# Nanobody mutants against an antitoxin Xre/MbcA/ParS-like domain

The target is a cyanobacterial antitoxin Xre/MbcA/ParS-like toxin-binding domain-containing protein.

Target sequence: MVLLKAVRRAGEELGLKPQEIDQAIGKRARYSSSERLPKGNNRNFVRQMKVQIQSSMDPHTQQMMIASVLRLHRSLSALVGGDITLMRHWMATANRHTGGVPREQLQDPGQLVKLVQYLDAMRGRP

Starting nanobody, numbered sequentially: QVQLVESGGGLVQPGGSLRLSCVDSRSIAIASDMNWYRQAPGKERELVAALTIDGRTDYADSVKGRFTISRDNAKNTVYLQMRDLKPEDTAVYYCNLDFLGSVDSLPWGQGTQVTVSS

Modelled complex:
């Protein structure tokens, strides 16, 4: 899927680990090592867990998250002239206008929208 | 880690002019809202001039028409051109960069003293 590759690339430039961007878009949930696995064919169990977690996010919400991460990346990149170091710094640093750490806020749909709205407003957009 | 160095202050007669400079050690001014503040003895720090990342300016009423904020991105420098200086402009002047709301500590430098006296 072209959008999935694009959003993972955007996440990398924003300083997210692969697991963090996948979690934000509903592609992967963290697998606990304390979870007991059936003996024998545990590869199928792990595959089923990944599929269930991936499908648990509403498809509409998933599309909104993907679009919002791509918009966040585009808006932040435009503001900092494509400087990836500045983008990662902004994402990782607590923010008095957005009310949290953008890298953490990205995981929540409502807070992600707030990040996008803030960055668009800093560009002078309605 | 952002360090700001203000300069250009001094002693000037009423009606005189000064140009303050603010140099940004990490070159983030291009992506920041930029502000000049001043603080007179015994008073709170007050906003004097602002320049948004998209180029809009705003000024305190007391300096409007006399002060001009600008930037030179090639030199990573923000300027405050002050004209028609008055005794009430006497203060320590500070620049401040607001990098898209980041709470990075230490946006304040040492400041530069402007003294307007006859």

All structures, and all effects of mutations on binding, are computed rather than measured.

## A31P + L100N

A31P + L100N is expected to reduce affinity relative to the starting design. Originally, nanobody A31 touches target V80, while L100 in CDR3 rests against target L79, W90 and M122. The mutant cannot be placed reliably. Polar asparagine probably suits that hydrophobic patch poorly, though proline may also distort CDR1.

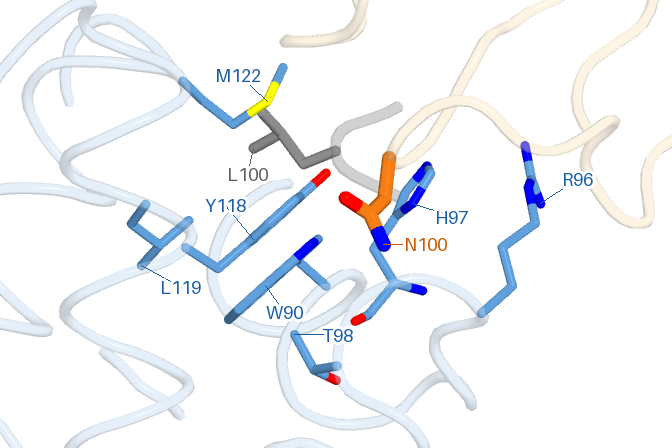
L100N overlaid on the earlier pose near target W90, Y118 and M122, with the old side chain gray, the new one orange and target residues blue. Only one of the repeated predictions is pictured each time, with dashes for its possible hydrogen bonds; the text counts only contacts that most of the models share.

## I28V + L100F

Predicted binding is reduced with I28V + L100F, and the starting design stays ahead. CDR1 residue I28 only grazes target L86 beforehand, and the mutant's pose is uncertain. Phenylalanine keeps position 100 hydrophobic, but its rigid ring may not fit where leucine does.

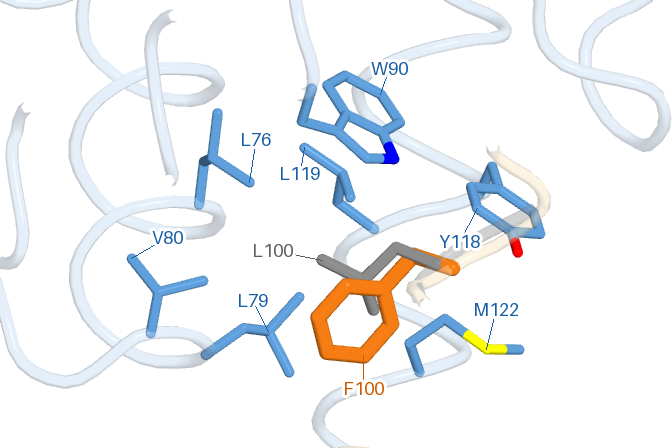
L100F beside target L79, W90, Y118 and M122.

## L100F + V103E

L100F + V103E comes out behind the starting design in the prediction. Nanobody V103 lies along target A94, N95 and R96, with a backbone hydrogen bond to A94. Glutamate might pair with R96, but no dependable pose emerges. Phenylalanine at 100 is a shared suspect with the previous mutant.

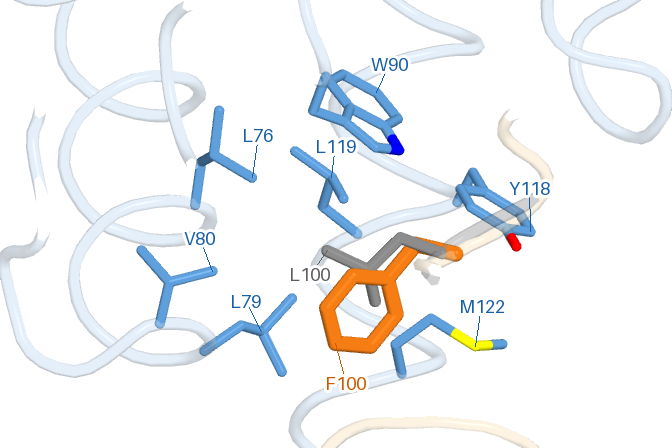
L100F among target L76, L79, W90 and M122.

## I53L + G101Y

The modelled interface deteriorates with I53L + G101Y, and neither is kept. In the starting design, I53 in CDR2 touches target L79, and G101 hydrogen-bonds through its backbone to target R96 and Y118. The mutant has no trustworthy pose; a large ring may be hard to accommodate so close to the target.

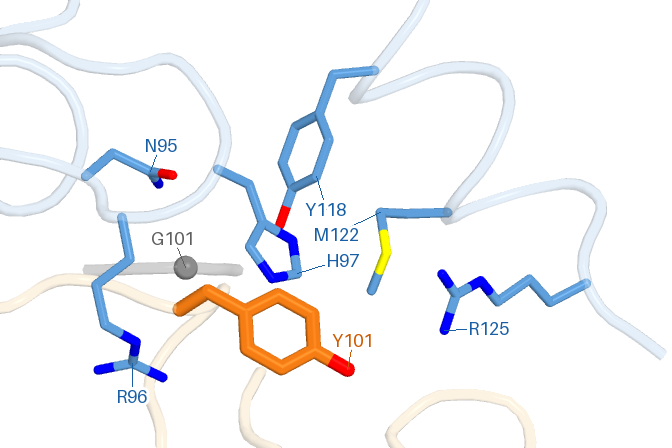
G101Y near target R96, H97 and Y118.

## A29V + F99L

A29V + F99L is expected to enhance affinity greatly and becomes the current lead. Nanobody L99 meets the same target residues as phenylalanine did, V80, L86, H89 and W90, while position 29 has no stable contact before or after.

CDR1 gains contacts: R26 reaches target L86, I30 forms a backbone hydrogen bond to target R125, and D33 forms a salt bridge with target R96. The nanobody's A31 contact with V80 and a D104 hydrogen bond to H89 disappear. The smaller leucine may let the loops settle better, although its effect is not separated from that of A29V.

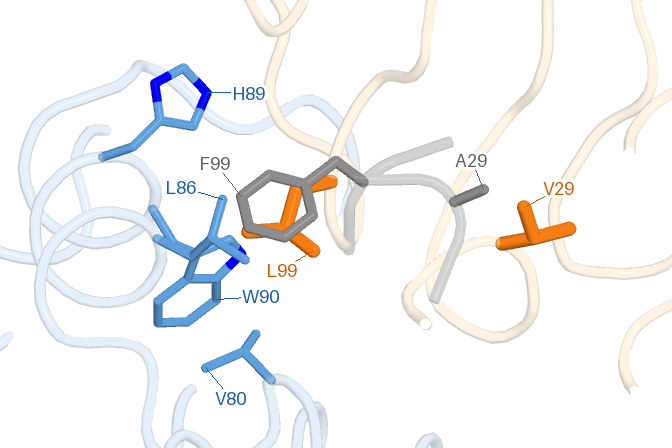
The A29V + F99L mutant near target V80, L86, H89 and W90.

## I28W + L100D

Predicted binding falls sharply with I28W + L100D, which is discarded. In the current lead, I28 rests on target V80 and L86. The mutant yields no reliable pose. Tryptophan may crowd that site, and burying aspartate against target L79, W90 and M122 is probably costly.

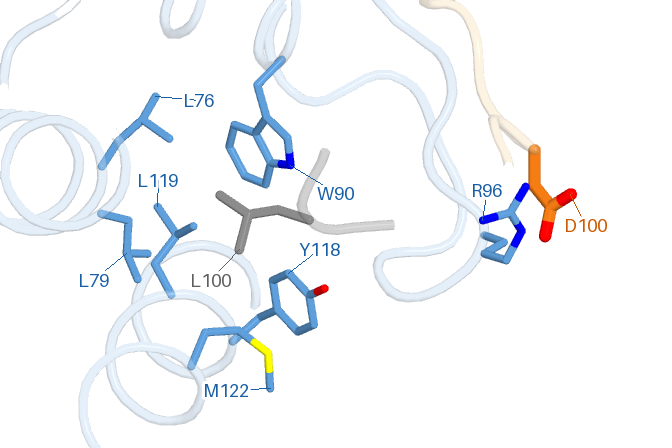
L100D overlaid on the earlier pose near target L79, W90 and M122.

## L99T + S102L

L99T + S102L falls far behind the current lead in the prediction, with an unresolved pose. Threonine is shorter and more polar than leucine and may cover target V80, L86 and W90 poorly. Leucine at 102 also adds bulk where a small serine lay against target T93.

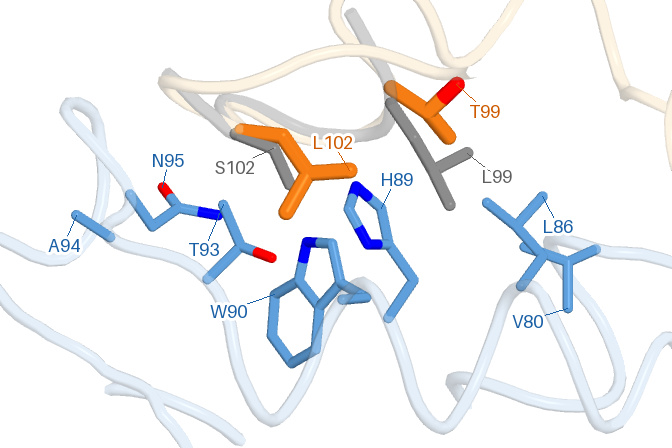
L99T + S102L near target V80, L86, W90 and T93.

## L99F + S102R + D104K

L99F + S102R + D104K is expected to reduce affinity substantially and is dropped. It restores the original phenylalanine and puts long, positive side chains where nanobody S102 and D104 touched target T93. Without a credible pose, the loss cannot be assigned to any one mutation.

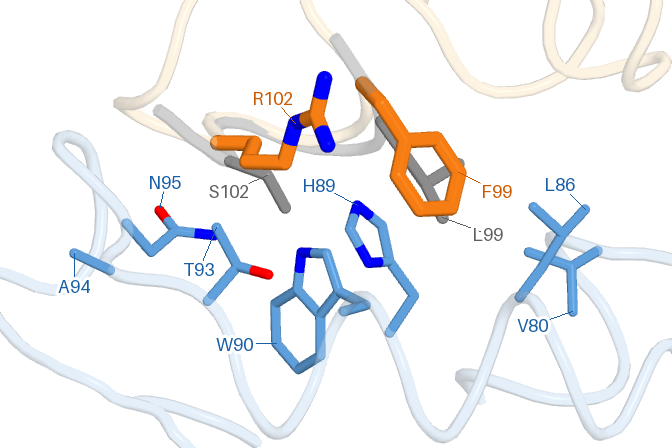
S102R and L99F near target L86, H89, W90 and T93.

## A31L + D98K + D104S

With A31L + D98K + D104S, predicted binding is improved, and this mutant becomes the current lead. Nanobody L31 packs against target L79, which alanine only brushed. S104 preserves the backbone hydrogen bond to target H89 and the contact with T93, and S102 gains a hydrogen bond to T93.

K98 gives up aspartate's salt bridge with target R96, though D33 still provides one. Nanobody I30 and I53 lose target R125, and L99 loses H89. Better hydrophobic coverage and the new hydrogen bond plausibly outweigh these losses.

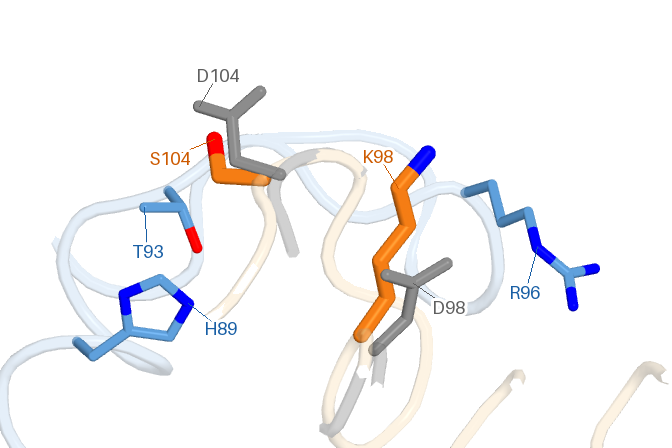
D104S and D98K near target H89, T93 and R96.

## L99M + S104H

The modelled interface deteriorates markedly with L99M + S104H, so the current lead stands. Methionine touches target L86 and H89 but loses V80 and W90. Histidine keeps target T93 but loses the backbone bond to H89. Nanobody R26 gains a salt bridge with target D83, while the D33 salt bridge and S102 hydrogen bond vanish, suggesting a shift across the interface.

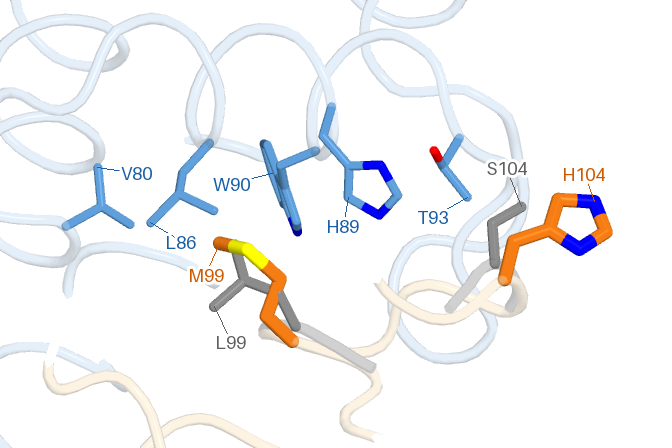
L99M + S104H near target V80, L86, H89, W90 and T93.

## L31Y + T52P + S102I

L31Y + T52P + S102I comes out well behind in the prediction and is not kept. Tyrosine retains target L79, and proline loses a marginal contact with target R96. Isoleucine trades serine's hydrogen bond to target T93 for packing on W90 and T93.

Meanwhile, nanobody L99 loses W90, and S104 loses H89 and T93, possibly because isoleucine displaces them. New contacts from nanobody Q1 to target T85 and from I28 to target V80 apparently do not compensate.

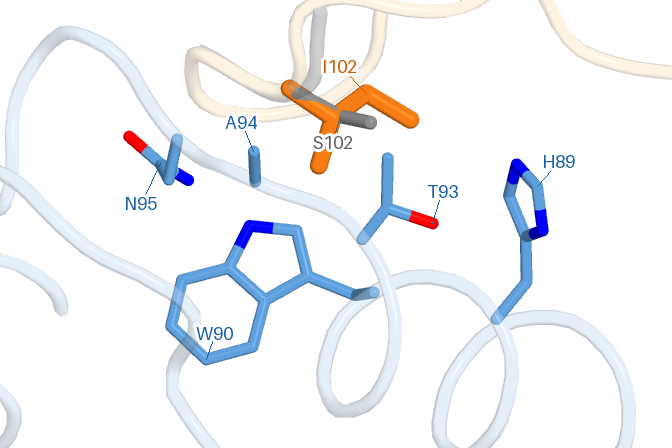
S102I beside target H89, W90 and T93.

## I30S + S105P

I30S + S105P is expected to enhance affinity and takes over as the current lead. Serine gives up isoleucine's faint contact with target P126, and position 105 only skims target H89 before and after. These contacts do not explain the gain. Proline might stiffen CDR3 in a useful shape.

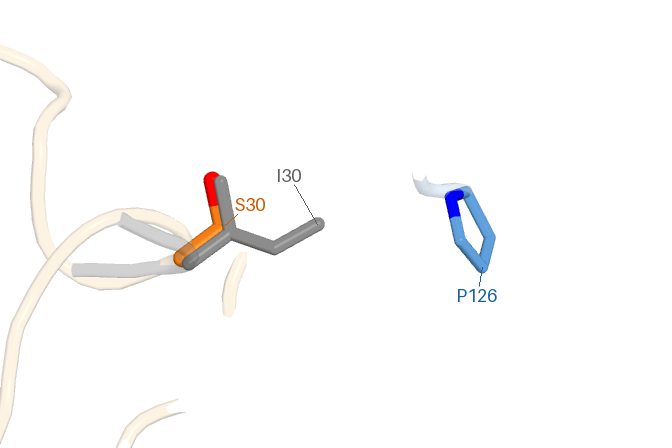
I30S near target P126.

## L100I + G101Y + L106F

Predicted binding is greatly reduced by L100I + G101Y + L106F, leaving the current lead in place. No convincing pose is found. The mutations alter the leucine on target L79, W90 and M122, the glycine bonded to target R96, and the leucine on target L86 and H89. Branching or bulk at any of these could disturb the fit.

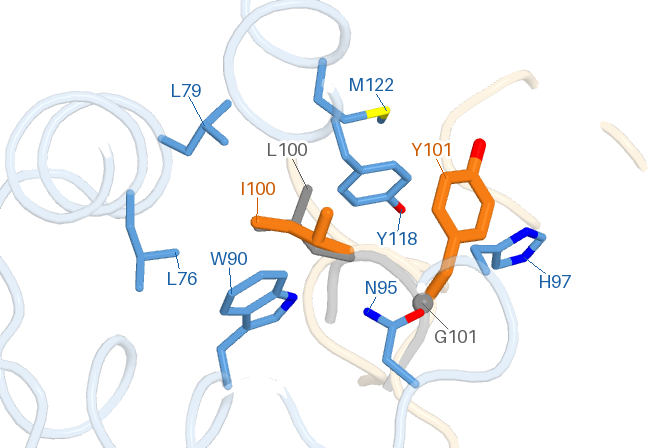
L100I and G101Y near target L79, W90, Y118 and M122.

## T52S + G101F

T52S + G101F trails the current lead by a wide margin in the prediction. Serine loses a slight contact with target R96. Phenylalanine keeps the backbone bond to R96 and adds packing on target H97 and Y118, but neighboring nanobody L100 loses target L79. As with tyrosine here, the ring may push CDR3 out of its preferred position.

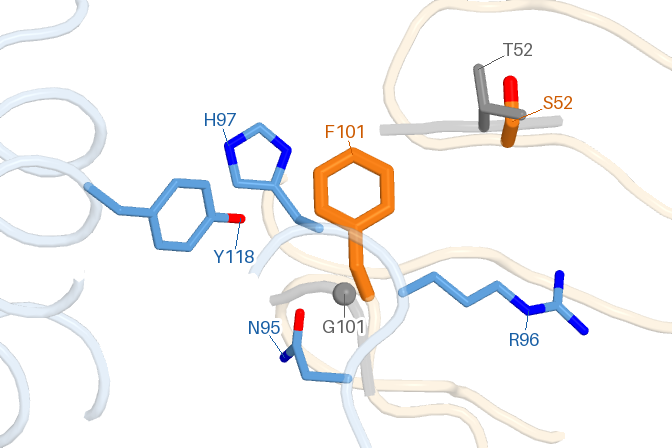
The T52S + G101F mutant near target R96, H97 and Y118.

## M34L + D54G + K98N

Predicted binding is essentially unchanged by M34L + D54G + K98N, and the current lead is retained. None of these positions contacts the target consistently before or after. Nanobody V103 picks up a contact with target R96, without evident benefit.

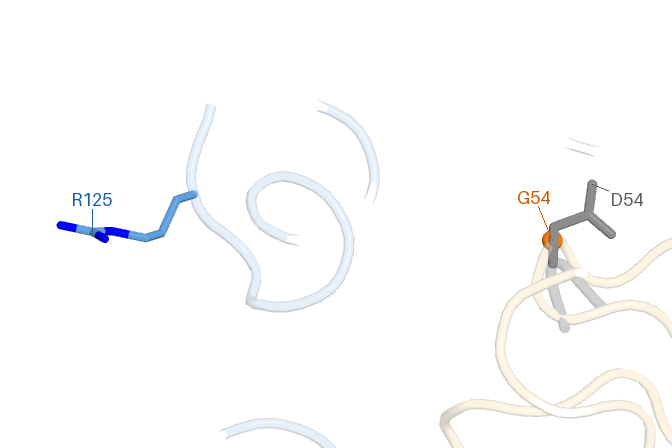
D54G near target R125.

## Resulting design

The best design carries A29V + I30S + A31L + D98K + F99L + D104S + S105P. Its modelled interface is confident, and its predicted binding is far better than that of the starting design.

Final sequence: QVQLVESGGGLVQPGGSLRLSCVDSRSIVSLSDMNWYRQAPGKERELVAALTIDGRTDYADSVKGRFTISRDNAKNTVYLQMRDLKPEDTAVYYCNLKLLGSVSPLPWGQGTQVTVSS

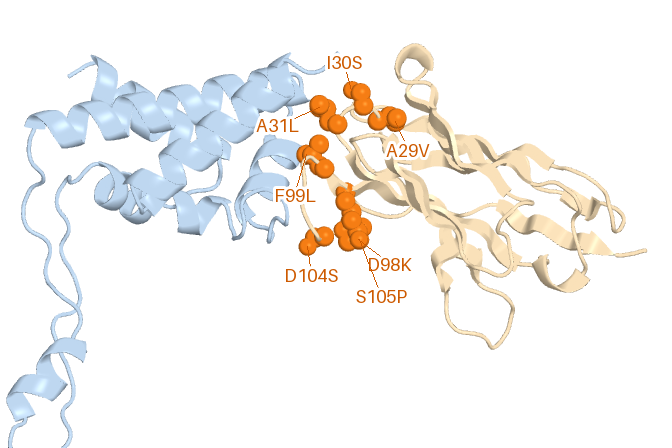
The final complex, with the target pale blue, the nanobody pale orange and side chains that differ from the start as orange spheres.

## What the target wants

The predictions favor aliphatic side chains on the target's hydrophobic helical surface. Nanobody L99 covers V80, L86 and W90, while L100 covers L79, W90 and M122 and hydrogen-bonds through its backbone to W90, N95 and Y118. Around them, nanobody L31 meets L79, I53 meets M122, and R26, I28 and L106 meet L86.

Along the adjoining target surface, the models favor backbone bonding and small side chains. Nanobody G101 and V103 pair with the backbone of target R96 and A94, S102 bonds to T93, and the backbone of S104 bonds to H89. An acidic partner for target R96 persists, supplied by nanobody D33.

The predictions argue against replacing L100, exchanging L99 for threonine, methionine or phenylalanine, and placing aromatic rings at 101 or bulky residues at 102 and 104. Because every mutant combines mutations, these preferences are inferred from patterns and not from isolated effects.